Student: The target is a glutaredoxin domain-containing protein from the Microgenomates group: MVTIYQGEWCPYCKHVRDWIAENLNDIPLVFISVPHDRSERIKLKEISGQVFVPTLIDEETKTIIPDDDDKIIEYLSKKFRDKSPESRDKEFKEGDSRSIT

The starting binder is this nanobody, numbered sequentially along its chain: QVQLQESGGGLVQAGGSLRLSCAASGTIDDIVEMGWYRQAPGKERELVAGILSSDYTRYADSVKSRFTISRDNAKNTVYLQMNSLKPEDTAVYYCAARRFLSPGFDYWGQGTQVTVSS

Predicted complex (target, then binder):
């Protein structure tokens, strides 16, 4: 389960959402909208130790990436683009010169 | 069980520097954050700095720009570089570790004294 704490008004959050819309299909992700008031982001502070967004949490890998849209995008790309069924199919060897990513 | 061993405390003049170390051992797979708390006599314990397994760092406002937390993944060791020390930094410094999704720090070291003289 991958969860992204975010706000609709936040341009860094929009960067993550736009990248997802353009690059990932059929990948279930959970988005949690945070209050505007940072002091009211109780759950986010408990689990990540901070209140800024976007923040990614991956329960499978026990990963927390706070407050860095570029790192979040890089993580999502490695987890879902590099391991997608289509990407894996392109990486299967038919001869000696191919590699597995 | 996780064991935390601090080192590097001591007496230093104001304006000086110290580097604290904390080595973690035991069942550390579930640790998502390591950090430093401090407690002066008669005061509540306060977070000084923390570092997540993703290398995200956080600092108390009172130490930001003066203290730097870092990690050596190969040694499971966290460091606190303390520069421009002030008498107000005098405290027992505790290493602490937090499990994934825990609301607080679950494991604690015995503490190391830092004393900053004017």
């Amino acid at each position: 389960m991958v969860t992204i704490y975010q706000g609709e008004w936040c341009p860094y959050c929009k960067h993550v959402r736009d990248w997802i819309a353009e690059n990932l299909n059929d990948i279930p992700l959970v988005f949690i909208s945070v209050p505007h008031d940072r002091s009211e982001r109780i759950k986010l502070k408990e689990i990540s130790g901070q209140v800024f967004v976007p923040t990614l949490i991956d329960e499978e890998t026990k990963t927390i990436i706070p407050d860095d849209d570029d790192k979040i995008i890089e993580y999502l790309s490695k987890k879902f683009r590099d391991k997608s069924p289509e990407s894996r199919d392109k990486e299967f060897k038919e001869g000696d010169s191919r590699s597995i990513t | 069980q996780v064991q935390l061993q601090e080192s590097g405390g001591g007496l230093v003049q104001a304006g000086g520097s110290l580097r604290l170390s904390c080595a973690a051992s035991g069942t550390i797979d579930d640790i998502v954050e390591m950090g430093w708390y401090r407690q002066a006599p008669g005061k509540e314990r306060e977070l000084v700095a923390g570092i997540l397994s993703s290398d995200y760092t956080r600092y108390a406002d009172s130490v930001k720009s003066r203290f730097t937390i870092s990690r050596d993944n190969a040694k499971n060791t966290v460091y606190l570089q303390m520069n421009s020390l002030k008498p107000e930094d005098t405290a027992v410094y505790y290493c602490a570790a937090r499990r994934f999704l825990s609301p607080g720090f679950d494991y604690w070291g015995q503490g190391t004294q830092v004393t900053v003289s004017s």

Every structure and outcome here is a computed prediction, with no experiment to confirm it.

The first candidate is L52S, replacing a binder leucine that rests against target I64 and P66. Does it improve complementarity at the interface?

Tutor: No, predicted binding worsens sharply, and no reliable bound arrangement emerges. Serine is probably too small and polar to cover those two nonpolar residues.

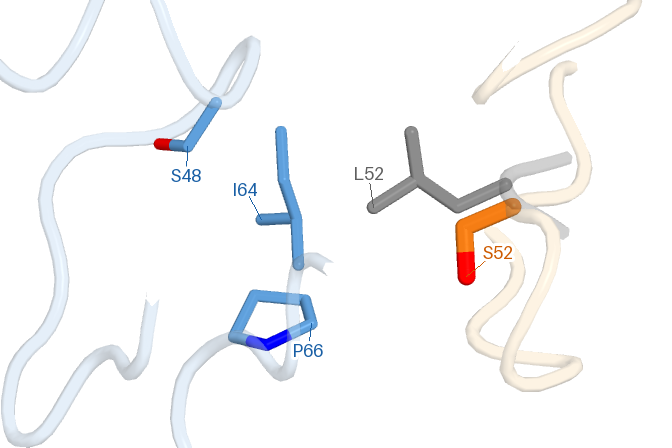
Binder mutation L52S, with the old side chain in gray, the new one in orange, and target S48, I64 and P66 in blue. In every panel, a dashed line is a polar contact in that particular model; the description keeps to bonds found in a majority of the models.

Student: Next come R58T and F100Y together. Binder R58 touches target G49 and hydrogen-bonds to its backbone, while binder F100 lies against target I57, E59, K62, T63 and I64. Tell me plainly whether the pair helps or harms.

Tutor: It harms predicted binding badly, leaving the nanobody's placement uncertain. Two contact points change at once, so neither mutation can take the blame alone.

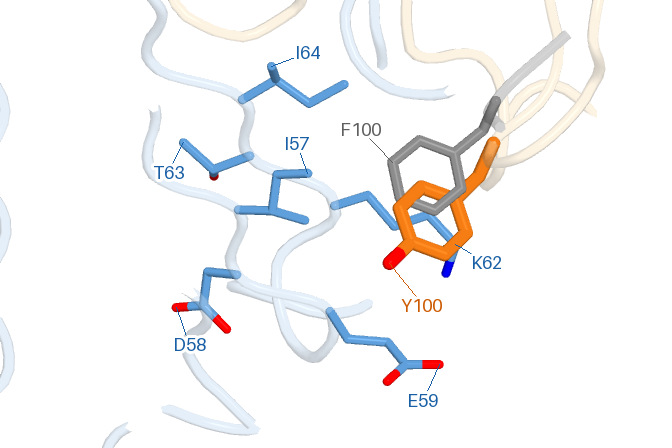
Binder mutation F100Y beside target I57, D58, E59, K62, T63 and I64.

Student: Binder S102 only grazes target E46. Does S102K improve binding, or is it a liability?

Tutor: It's predicted to be a severe liability, with no dependable pose. A lysine near a glutamate sounds attractive, but there may be no room for a long side chain.

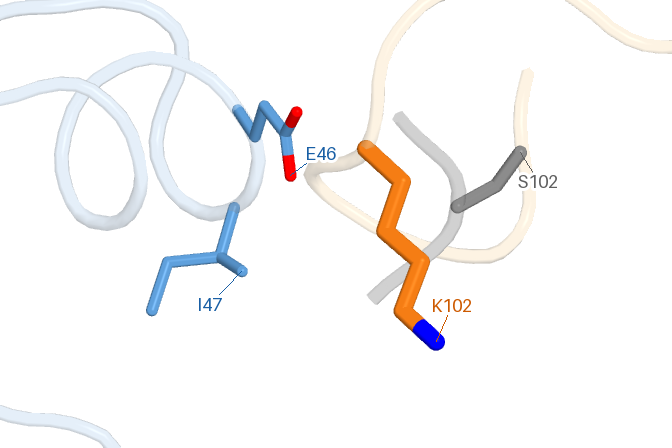
Binder mutation S102K, laid onto the parent's pose, near target E46 and I47.

Student: What about L52W with P103R? Binder L52 touches target I64 and P66, and binder P103 sits against target E46. Does the pair improve the fit?

Tutor: Yes, predicted binding improves, and this candidate becomes the parent. Binder W52 hydrogen-bonds to the backbone of target S48 and meets G49, Q50 and P66, while binder R103 just brushes target E46.

Other contacts shift too. Binder Y56 leaves target Q50 to touch and hydrogen-bond with D67, binder S54 trades its bond to target I64's backbone for contact with I65, and binder D30 loses a salt bridge to target K62. The broad aromatic ring may drive the gain, but its effect isn't isolated.

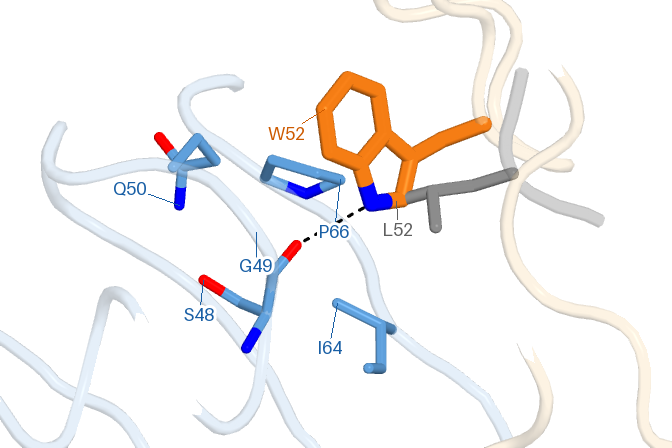
Binder mutation L52W among target S48, G49, Q50, I64 and P66.

Student: In this parent, binder R58 still bonds to target G49's backbone. Does R58A help or harm?

Tutor: Neither, really: predicted binding is about the same, so the parent stays. Alanine makes no lasting target contact, and binder V32 slips off target I64. The arginine's hydrogen bond seems to contribute little.

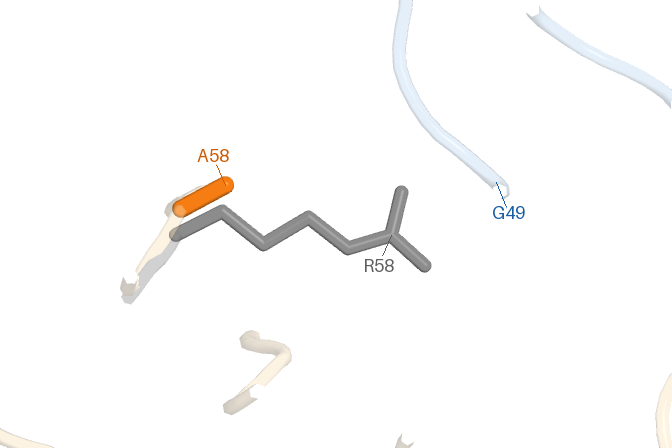
Binder mutation R58A next to target G49.

Student: Now S54W comes with R58F. Binder S54 touches target I65 and bonds through its own backbone to target K71, and binder R58 has its bond to target G49. Is the pair an improvement or a liability?

Tutor: It's a liability in the prediction. Binder W54 lies against target S48, I64 and P66, while binder F58 finds no steady partner. Binder W52 and L101 gain contact with target I47, but W52 loses its hydrogen bond to target S48 and its contact with Q50. Bulk at 54 may disturb the neighbouring ring, though the two mutations aren't separated.

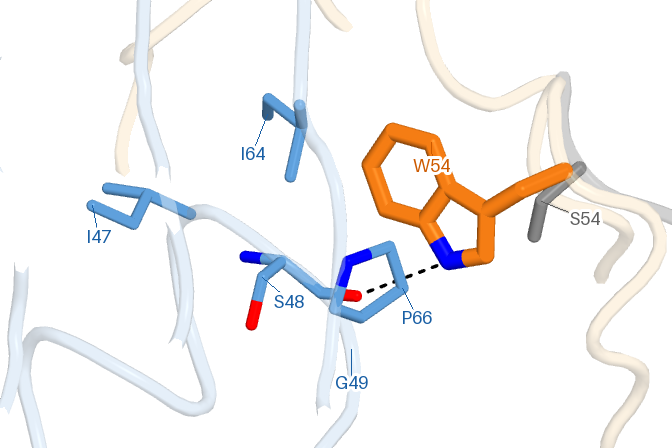
Binder mutation S54W, with the parent laid onto the new pose, near target S48, I64 and P66.

Student: Binder W52 bonds to target S48's backbone and covers G49, Q50 and P66. Does W52Y improve complementarity?

Tutor: Yes, modelled binding improves, making this the new parent. Tyrosine keeps the hydrogen bond and the contact with target P66, and settles against S48 in place of G49 and Q50. A smaller ring that can still donate a hydrogen bond may sit more comfortably here.

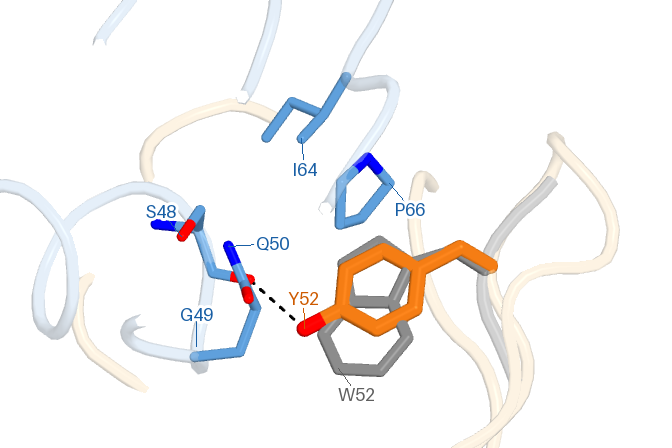
Binder mutation W52Y among target S48, G49, Q50, I64 and P66.

Student: Binder G104 has no stable contact with the target. Tell me plainly whether G104I helps or harms.

Tutor: Neither, by the prediction, and it isn't kept. Isoleucine doesn't engage the target either, so its added surface probably goes unused. Binder Y56 loses its bond to target D67 and binder F100 its contact with target D58, at no evident cost.

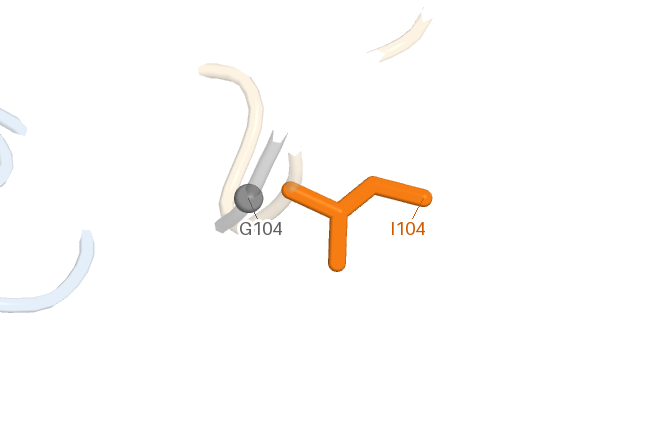
Binder mutation G104I, with no target residue close enough to be drawn.

Student: Binder Y56 rests on target P66 and D67 and hydrogen-bonds to the latter. Does Y56W improve binding, or is it a liability?

Tutor: It improves predicted binding and is carried forward. Tryptophan keeps those interactions and also reaches target Q50 and F52, although binder Y52 no longer presses against target S48. The larger ring probably helps by spanning two target loops while still offering the aspartate a hydrogen bond donor.

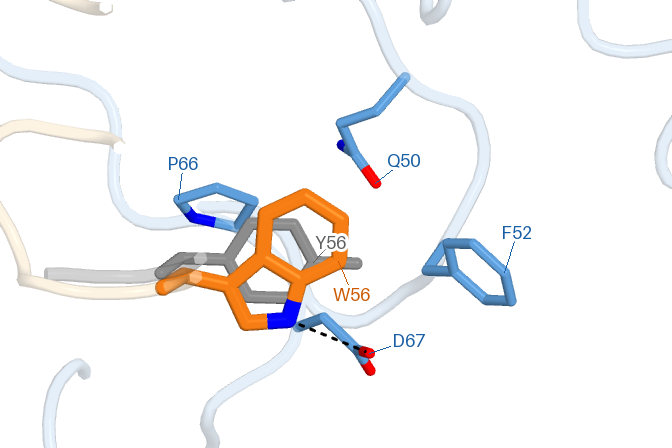
Binder mutation Y56W beside target Q50, F52, P66 and D67.

Student: Binder F100 now nestles among target I57, D58, E59, K62, T63 and I64. Does F100Y alone improve the fit?

Tutor: No, computed binding worsens. Tyrosine loses touch with target D58 and T63 and gains no hydrogen bond. Its hydroxyl is probably awkward to accommodate in a site that suits a plain nonpolar ring.

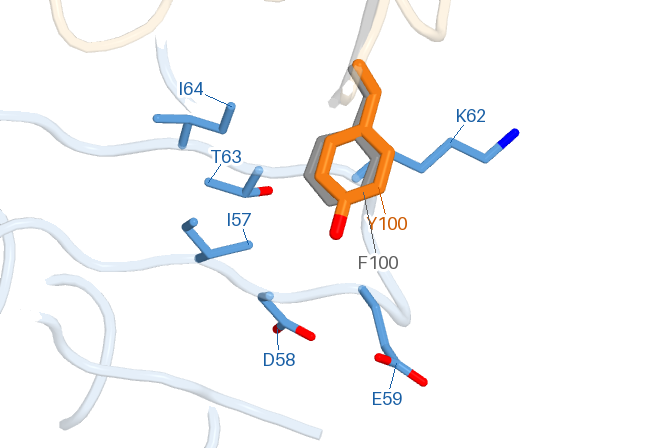
Binder mutation F100Y among target I57, D58, E59, K62, T63 and I64.

Student: In this parent, binder S54 simply lies against target I65. Does S54T help or harm?

Tutor: It harms predicted binding. Threonine keeps that contact and even adds a bond from its backbone to target K71, so the contacts don't explain the loss. Perhaps a branched side chain suits this loop poorly.

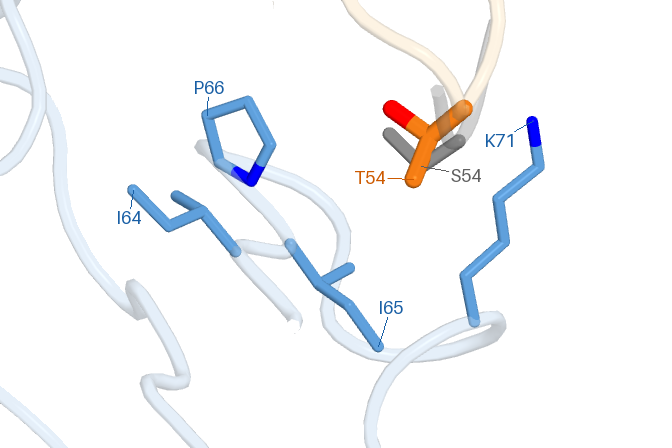
Binder mutation S54T near target I64, I65, P66 and K71.

Student: R58K replaces the binder arginine that bonds to target G49's backbone. Is it an improvement or a liability?

Tutor: Neither; it's predicted to be neutral, and arginine stays. Lysine makes the same bond, and binder Y52 gains one to that backbone too. As with alanine, the position looks tolerant.

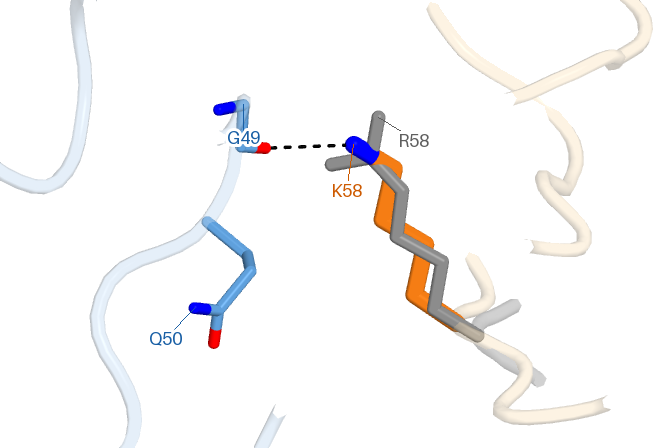
Binder mutation R58K beside target G49 and Q50.

Student: Back at binder S54, against target I65, does S54D improve complementarity?

Tutor: No, predicted binding is far worse. The aspartate's backbone bonds to target K71, but contact with target I65 goes, and binder W56 loses its hydrogen bond to target D67. Every replacement tried here is larger than serine, so space may be tight, and a negative charge in the vicinity of target D67 could add to the cost.

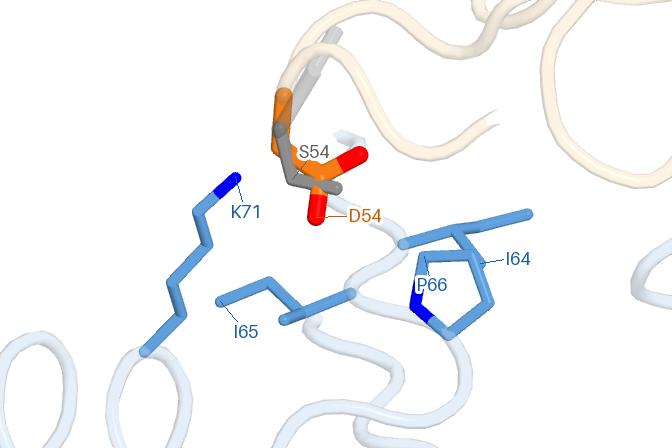
Binder mutation S54D near target I64, I65, P66 and K71.

Student: Binder R98 bonds to target I47's backbone in the starting design, but in the parent it only skims target G49. Tell me plainly whether R98L helps or harms.

Tutor: It harms predicted binding greatly, and no convincing complex emerges. So slight a contact doesn't account for that. The arginine may support the shape of CDR3, the binder loop carrying F100, or supply a useful positive charge.

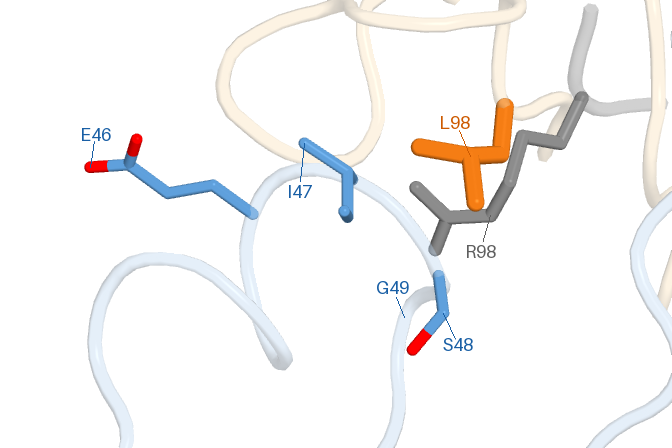
Binder mutation R98L near target E46, I47, S48 and G49.

Student: Binder S102 still makes only glancing contact with target E46. Does S102D improve binding, or is it a liability?

Tutor: It's a major predicted liability, again without a trustworthy pose. Repulsion from the glutamate can't be the whole story, because lysine also does badly here. More likely the position needs something small and uncharged.

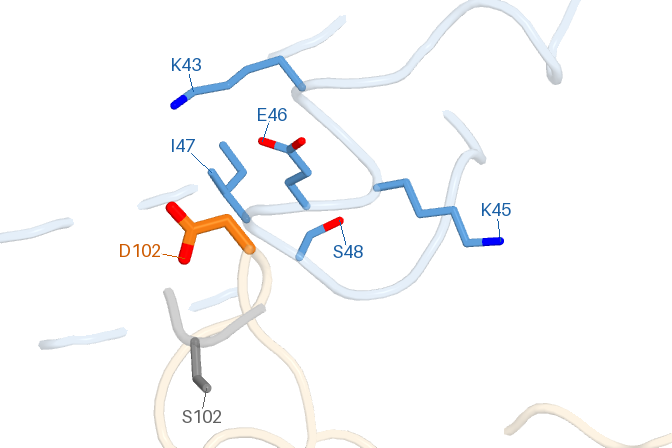
Binder mutation S102D, laid onto the parent's pose, near target K43, K45, E46, I47 and S48.

Student: Consider Y52F with R103P. Binder Y52 bonds to target S48's backbone and touches P66, while binder R103 hardly reaches target E46. Does the pair improve the fit?

Tutor: No, predicted binding is essentially unchanged, so the parent stays. Binder F52 lacks the hydrogen bond but lies against target I64 and P66, and the restored proline sits against target E46. The ring at 52 may matter more than its hydroxyl, although the two mutations could be offsetting each other.

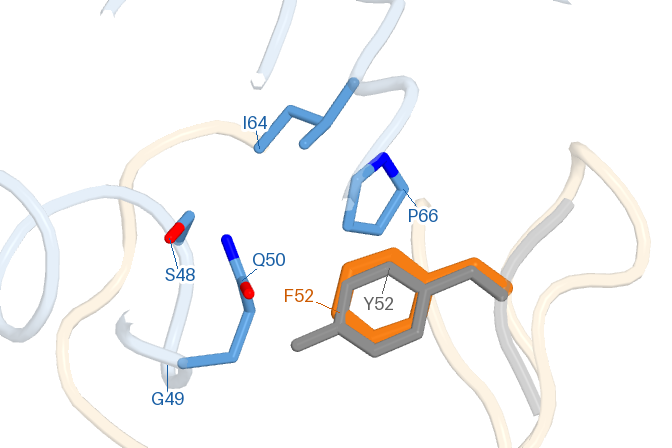
Binder mutation Y52F among target S48, G49, Q50, I64 and P66.

Student: Which design comes out best overall?

Tutor: The one carrying L52Y, Y56W and P103R relative to the start: QVQLQESGGGLVQAGGSLRLSCAASGTIDDIVEMGWYRQAPGKERELVAGIYSSDWTRYADSVKSRFTISRDNAKNTVYLQMNSLKPEDTAVYYCAARRFLSRGFDYWGQGTQVTVSS

It is predicted to bind far better than the starting nanobody, with moderate confidence in the modelled interface.

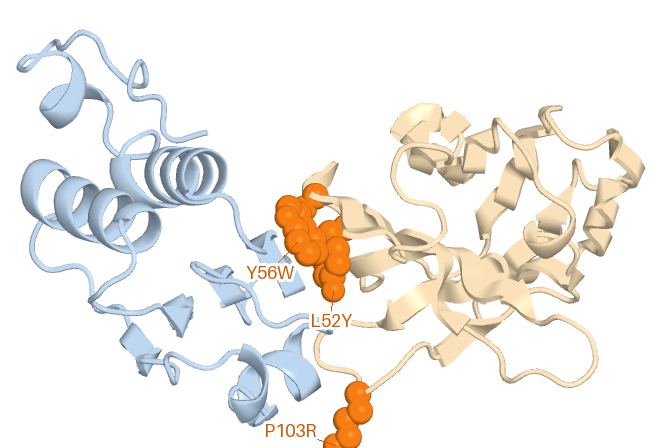
The whole final complex, with the target in pale blue, the binder in pale orange, and side chains that differ from the start as orange spheres.

Student: So what does this target want from a binder?

Tutor: The predictions favor three aromatic side chains on the binder. At 52, tyrosine covers target P66 and bonds to S48's backbone, doing better than tryptophan. At 56, tryptophan is the better of the two, spanning target Q50, F52, P66 and D67. At 100, phenylalanine suits the target's strand surface around I57 and I64. Binder V32 and L101 add nonpolar contacts, the first with target I64 and the second with target I47 and I57.

They also favor keeping the binder's small serines at 54 and 102 and its arginine at 98, modest as their contacts look. Binder position 58 accepts alanine or lysine, isoleucine at 104 adds nothing, and arginine at 103 has no separately established benefit. The things to avoid on the binder are a small polar residue at 52, a hydroxyl on the ring at 100, leucine at 98, and larger or charged side chains at 54 and 102.